Changing a minibinder against a ribosomal protein acetyltransferase

The starting design is a 67-residue minibinder that sets its strands and loops against the [ribosomal protein bS18]-alanine N-acetyltransferase of Desulfuromonadia. All structures and outcomes here come from computational prediction, and real binding may differ.

Target: MTEGDLDEVLQIESDSFPRPWTRDHFVAELASPRSFPVVARSPGGLVAGYICPTLLFDEGEILDVAVRRDFRGQGIGALLVTHAVAELAGRGARAVHLEVRVSNISARTLYRRLGFIETGRRPGYYENGEDAVLMTYSIDEGEDSPHAV

Starting design: MSRRYRVEVEPDPSHLGERYRVFLIDEETGEDLAAAIVGDEGVDFYRYDLLDPEQAEIFLAAIRRLR

Predicted structure:
């Protein structure tokens, strides 16, 4: 992701969320050495979606992810999340965390399919009083060194 | 002499209220020593327990300003 992508990113953000990130929020992510924002592009060069992962020591987090409405249902969300998890793992993350509205069934289903597990709940987290579901992908638990003894 | 430690503050837009990511940085190495997520509901600390008393005081003083 570059600053040149932000007009398209902000259009997707506004279409996707009731309380969208501002341009300054994306600029801060682009400037942070702890964040690795990425876009997915269509063959025509349009921004089809984006993801904003961050790394705090050995704990990764997906701060934001969205797919442009015209490109939904094509596996782009799964591609973006899988890419971000691999990038965070390569940078030393031992877990990847995210927060999602309890009502966002499609996102929760996607994350569960990708190996995220619900690890908690934040009551009244969102602007409408909706709870957040906390989900975690464990990087070390599935591919650890031999522990059979 | 020059400051040995620096605090950086970044926005954390994943919440309704104002939230911030706060980092204590070794000025000479550029290494993050500790972090915190600061919001209306409280503070989540990362590696705070590894700080010496001087580092902890600098870090907490910066966090207290984000009220």
């Amino acid at each position: 992701m570059t600053e040149g992508d932000l007009d398209e990113v902000l259009q997707i953000e506004s279409d996707s969320f009731p309380r969208p990130w501002t341009r300054d929020h994306f600029v801060a992510e682009l400037a942070s050495p702890r964040s690795f924002p990425v876009v997915a592009r269509s063959p025509g060069g349009l921004v089809a979606g984006y993801i904003c992962p961050t790394l705090l020591f050995d704990e990764g987090e997906i701060l934001d992810v969205a797919v442009r409405r015209d490109f939904r249902g094509q596996g782009i969300g799964a591609l973006l999340v899988t890419h971000a998890v691999a990038e965070l793992a390569g940078r030393g993350a031992r877990a990847v965390h995210l927060e999602v509205r309890v009502s966002n069934i499609s996102a929760r289903t996607l994350y569960r399919r990708l190996g995220f597990i619900e690890t908690g709940r934040r009551p009244g987290y969102y602007e409408n009083g909706e709870d957040a579901v906390l989900m975690t992908y464990s990087i070390d638990e599935g591919e650890d060194s031999p522990h059979a003894v | 002499m020059s400051r040995r430690y620096r605090v950086e503050v970044e926005p954390d837009p994943s919440h309704l209220g104002e939230r911030y990511r706060v980092f204590l940085i070794d000025e000479e190495t550029g290494e993050d020593l500790a972090a915190a997520i600061v919001g209306d509901e409280g503070v989540d600390f990362y590696r705070y327990d590894l700080l010496d008393p001087e580092q902890a005081e600098i870090f907490l003083a910066a966090i207290r300003r984000l009220r």

The binder's Glu8, Glu10 and Asp32 form salt bridges with the target's Arg34. Its third and fourth strands cover the target's Leu56 and Phe57, and the loop after its first strand reaches the target's Trp21, His25 and Tyr125. Each trial alters the best design so far and is compared with it.

1. Binder Tyr46 rests against the target's Leu56, Phe57 and Glu59. What happens to binding with Y46W? Predicted binding is roughly unchanged, so Tyr46 stays. Tryptophan covers Leu56 and Phe57 but not Glu59, suggesting that either ring suits this hydrophobic patch.

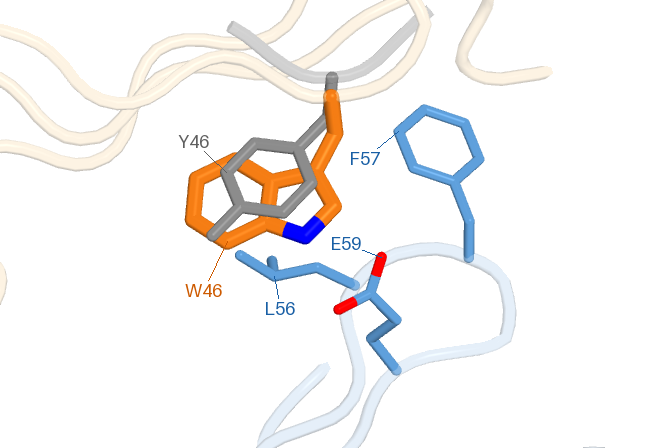
Y46W beside target Leu56, Phe57 and Glu59, with the old side chain gray, the new one orange and target residues blue. The close-ups each come from a single predicted structure, whose polar contacts are dashed; the description keeps to bonds found in a majority of the models.

2. Binder Arg21 forms a salt bridge with the target's Glu29. Does R21L improve recognition? No, predicted recognition worsens sharply, and the change is dropped. The variant has no reliable placement on the target, perhaps because leucine cannot supply the charge that pairs with Glu29.

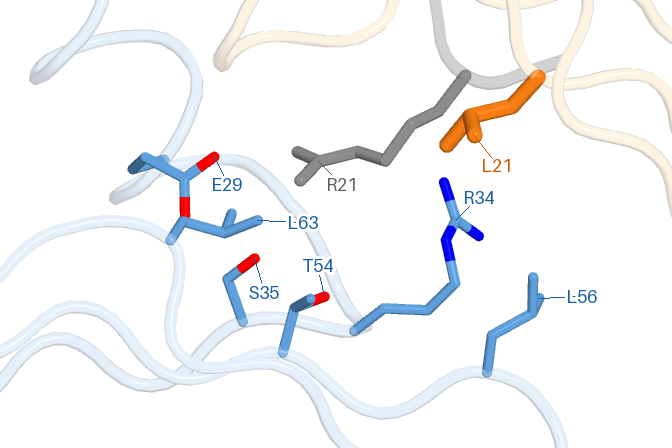
R21L near target Glu29, Arg34, Ser35 and Leu56.

3. Binder Ser14 grazes the target's Tyr125, and Ala35 lies against its Phe57. Would S14Y with A35F raise affinity? No, predicted affinity drops steeply, and both are discarded. No dependable binding arrangement emerges. Either new ring might crowd the interface, but their effects cannot be separated.

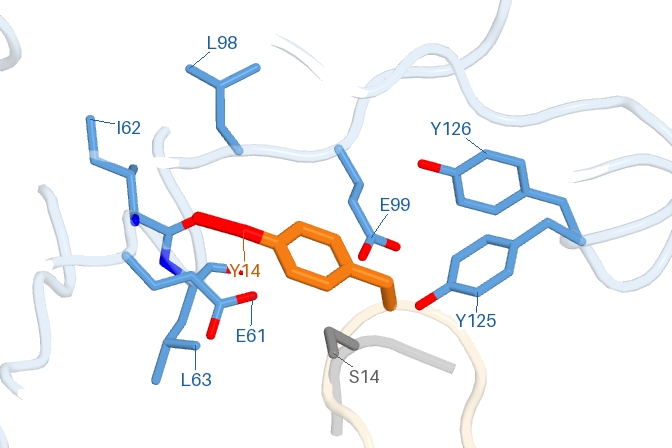
S14Y near target Glu61, Leu63, Glu99 and Tyr125.

4. Binder Leu16 touches the target's Tyr125, Tyr126 and Glu127, and makes a backbone hydrogen bond to the target's Arg19. How does binding respond to L16A? It is predicted to improve, and the change is kept. Alanine gives up only Glu127. Binder His15 now hydrogen-bonds to target Glu13 and meets Asp64, although binder Asp12 comes near the like-charged target Glu61. The smaller side chain may let the loop settle closer.

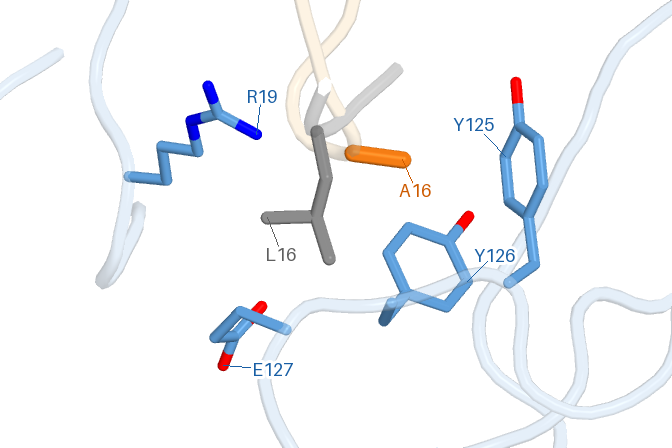
L16A with target Arg19, Tyr125, Tyr126 and Glu127.

5. Binder Phe23 contacts the target's Arg34 and Leu56, while Glu41 now only brushes its Arg122 and Tyr125. Do F23V and E41R improve recognition? Yes, predicted recognition improves, and both carry forward. Val23 retains Arg34, and Arg41 lies on Tyr125 and hydrogen-bonds to the backbone of target Pro123 and Gly124. Binder Arg21 gains target Ser32 and Leu56, while binder Arg19 loses its hydrogen bond to Tyr125. Extra room at 23 or longer reach at 41 could be responsible.

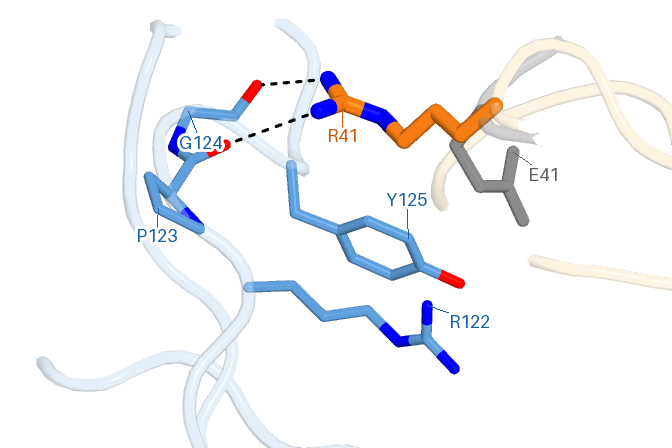
E41R beside target Arg122, Pro123, Gly124 and Tyr125.

6. Binder His15 hydrogen-bonds to the target's Glu13 and nestles against Phe17, Trp21 and Asp64; binder Glu18 skims the target's Arg19. Can H15V with E18N raise affinity? No, predicted affinity falls greatly, so neither stays. Val15 touches only target Phe17 and Tyr126, and Asn18 finds no lasting partner. Losing histidine's hydrogen bond is a plausible cause, though E18N may contribute.

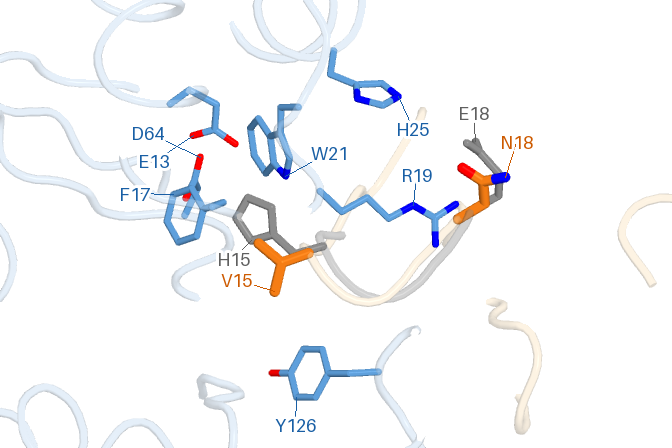
H15V and E18N with target Glu13, Phe17, Arg19, Trp21 and Asp64.

7. Ile63, in the binder's helix, makes no persistent target contact. What does I63V do to binding? Very little, by prediction, and Ile63 remains. Valine also stays clear of the target, which probably explains the indifference.

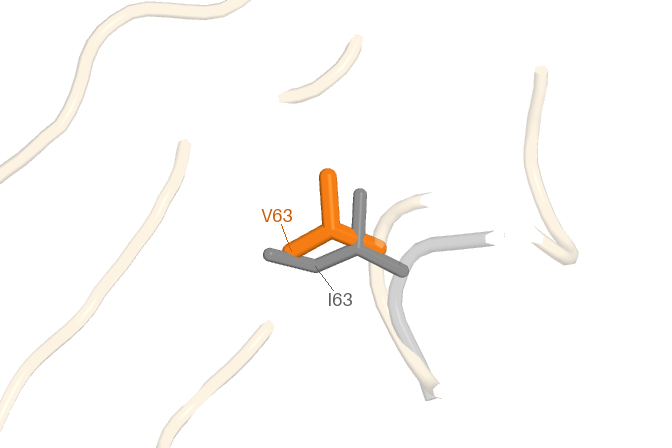
I63V, with no target residue near enough to draw.

8. Binder Pro13 sits against the target's Trp21 and His25. Does P13N give better recognition? No, predicted recognition worsens, and proline stays. Asparagine keeps both neighbors and adds a hydrogen bond to the His25 backbone, but binder Arg21 loses its bond to target Ser35. Proline's rigidity may be worth more than the added bond.

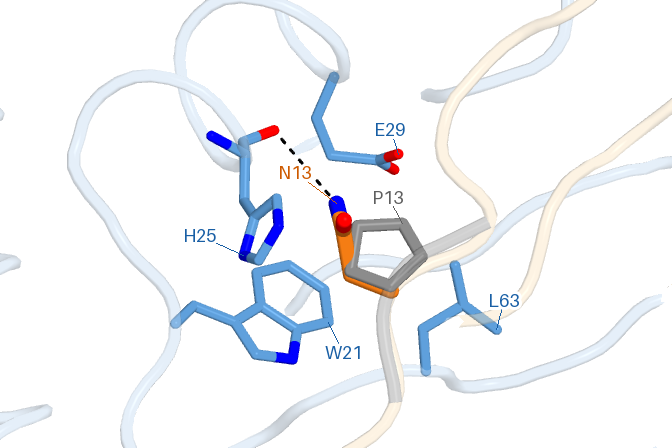
P13N near target Trp21, His25, Glu29 and Leu63.

9. Binder His15 contacts the target's Glu13, Phe17, Trp21 and Asp64, and Tyr46 covers its Leu56, Phe57 and Glu59. Would H15F with Y46V raise affinity? No, predicted affinity is far lower, and both are set aside. Phe15 meets only target Phe17 and Tyr126, Val46 keeps only Leu56, and binder Ala16 loses its backbone bond to target Arg19. Like valine, phenylalanine cannot hydrogen-bond to Glu13, but the missing ring at 46 may also matter.

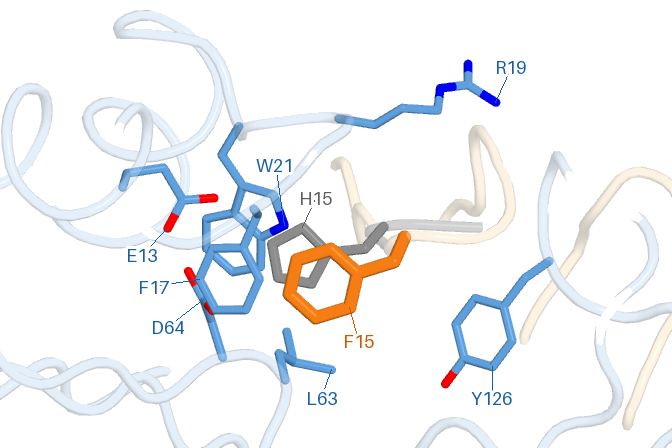
H15F among target Glu13, Phe17, Trp21, Asp64 and Tyr126.

10. Binder Glu10 hydrogen-bonds to the target's Ser32 and forms a salt bridge with Arg34. What happens with E10Y? Predicted binding becomes much weaker, so Glu10 stays. Tyrosine hydrogen-bonds to Arg34, but the salt bridge and Ser32 bond vanish, and binder Pro11 and Asp12 lose their packing. The negative charge probably helps hold this stretch in place.

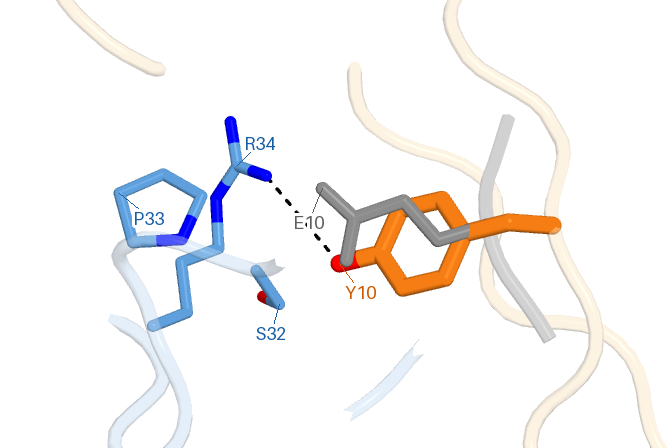
E10Y beside target Ser32, Pro33 and Arg34.

11. Binder Arg19 now forms salt bridges with the target's Glu61 and Glu99. Is recognition better with R19S? No, it is predicted to be far worse, and the change is rejected. How the variant would sit is uncertain. Serine, short and neutral, presumably leaves these acids without their partner.

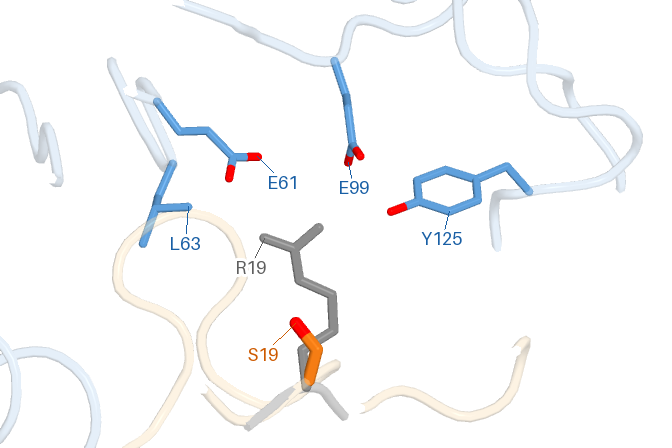
R19S laid onto the earlier design's pose, with target Glu61, Leu63, Glu99 and Tyr125.

12. Binder Ser14 lightly touches the target's Trp21 and Tyr125, and Arg47 leans on its Phe57. Could S14M with R47H raise affinity? No, predicted affinity drops, and neither is retained. Met14 reaches target Leu63 and Glu99, His47 keeps Phe57, and binder Arg21 loses its bond to target Ser35. Bulk at 14 is again a suspect, though it has not been tried alone.

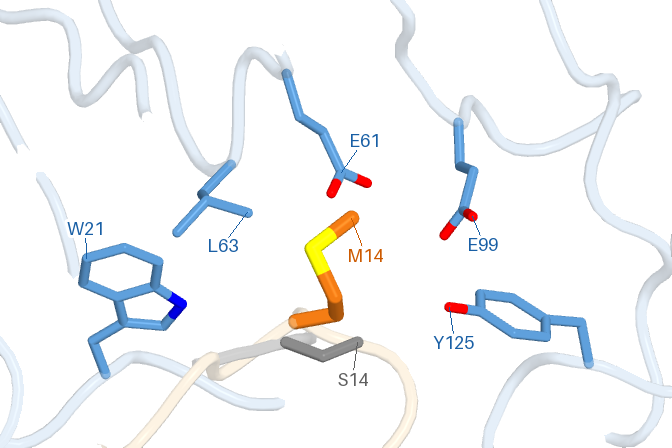
S14M near target Trp21, Glu61, Leu63, Glu99 and Tyr125.

13. Binder Asp44 forms a salt bridge with the target's Arg122. How does binding fare with D44V? It is predicted to stay about the same, and Asp44 remains. Valine has no regular target contact, so this bridge appears to contribute little.

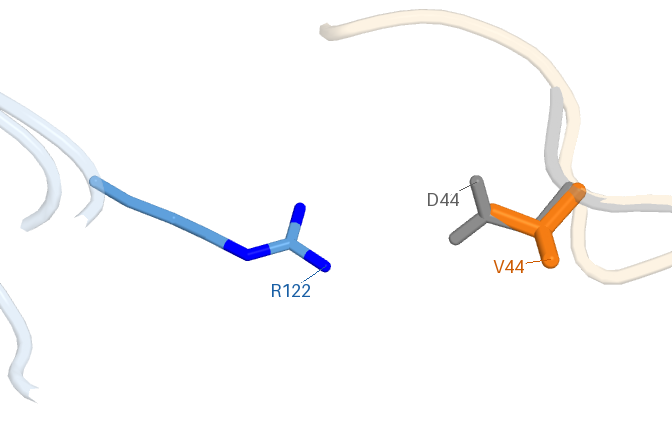
D44V beside target Arg122.

14. Binder Asp12 touches the target's Leu63 and sits near its Glu61, another negative charge. Does D12H improve recognition? Yes, predicted recognition improves, giving a new best design so far. Histidine keeps Leu63 and hydrogen-bonds to Glu61, though binder Arg21 loses contact with target Leu56. Exchanging repulsion for a hydrogen bond is the likely benefit.

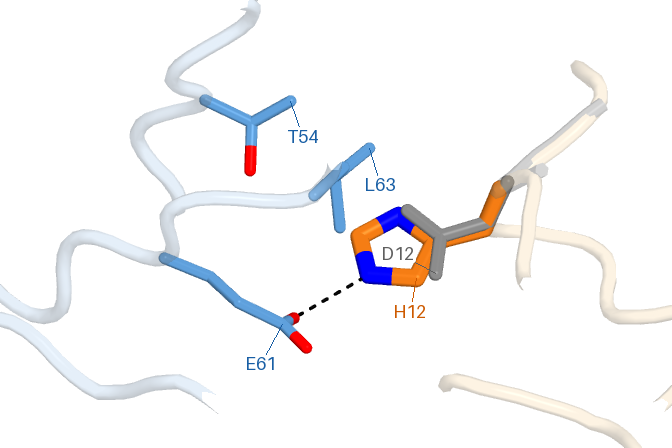
D12H with target Thr54, Glu61 and Leu63.

15. Binder Arg41 hydrogen-bonds to the backbone of the target's Pro123 and Gly124 and lies along Tyr125. Would R41Y raise affinity? No, predicted affinity is about steady, and Arg41 stays. Tyrosine lacks those bonds but rests on target Arg122 and Tyr125, so packing may compensate for them.

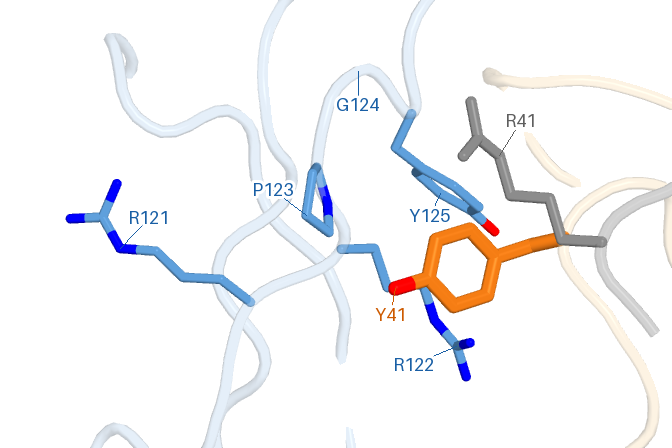
R41Y beside target Arg122, Pro123, Gly124 and Tyr125.

16. Binder Val23 lies against the target's Arg34, which binder Ile25 just grazes. What happens with V23D and I25T? Predicted binding weakens greatly, and both are dropped. Asp23 forms a salt bridge with Arg34, while Thr25 has no lasting contact. Binder Arg21 abandons target Glu29, Ser32 and Ser35 and approaches the like-charged Arg34. That rearrangement probably outweighs the new bridge, though either change could drive it.

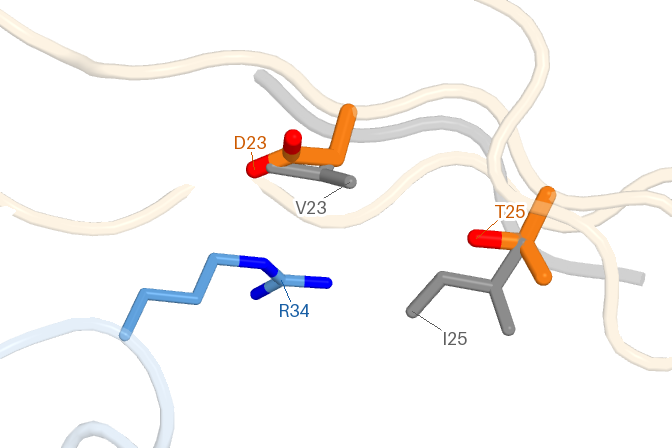
V23D and I25T with target Arg34.

The best design overall carries D12H, L16A, F23V and E41R. It is predicted to bind far better than the start, and its interface is modelled with confidence.

Final design: MSRRYRVEVEPHPSHAGERYRVVLIDEETGEDLAAAIVGDRGVDFYRYDLLDPEQAEIFLAAIRRLR

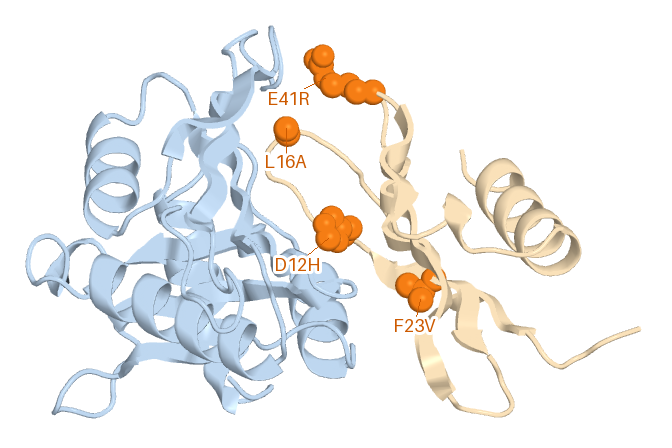
The whole final complex, with the target pale blue, the binder pale orange and side chains that differ from the start as orange spheres.

The predictions favor a binder that complements this target's charges: arginine at binder position 19 for target Glu61 and Glu99, arginine at 21 for Glu29, and glutamate at 10 for Arg34 and Ser32. In the binder's first loop they favor histidine at 12 facing target Glu61, proline at 13 against Trp21, a small alanine at 16 and, less certainly, histidine at 15 facing Glu13.

Either aromatic ring tried at binder position 46 suits target Leu56 and Phe57, and arginine or tyrosine at 41 suits Tyr125. Valine at 23 is favored, though only shown together with E41R. Positions 44 and 63 tolerate valine.

The predictions argue against removing the charges at binder positions 10, 19 and 21, or placing an acid beside target Glu61. Changes made in pairs also suggest avoiding bulk at 14 or 35, nonpolar residues at 15 and an acid at 23. A new hydrogen bond or salt bridge is not enough if it unsettles the contacts around it.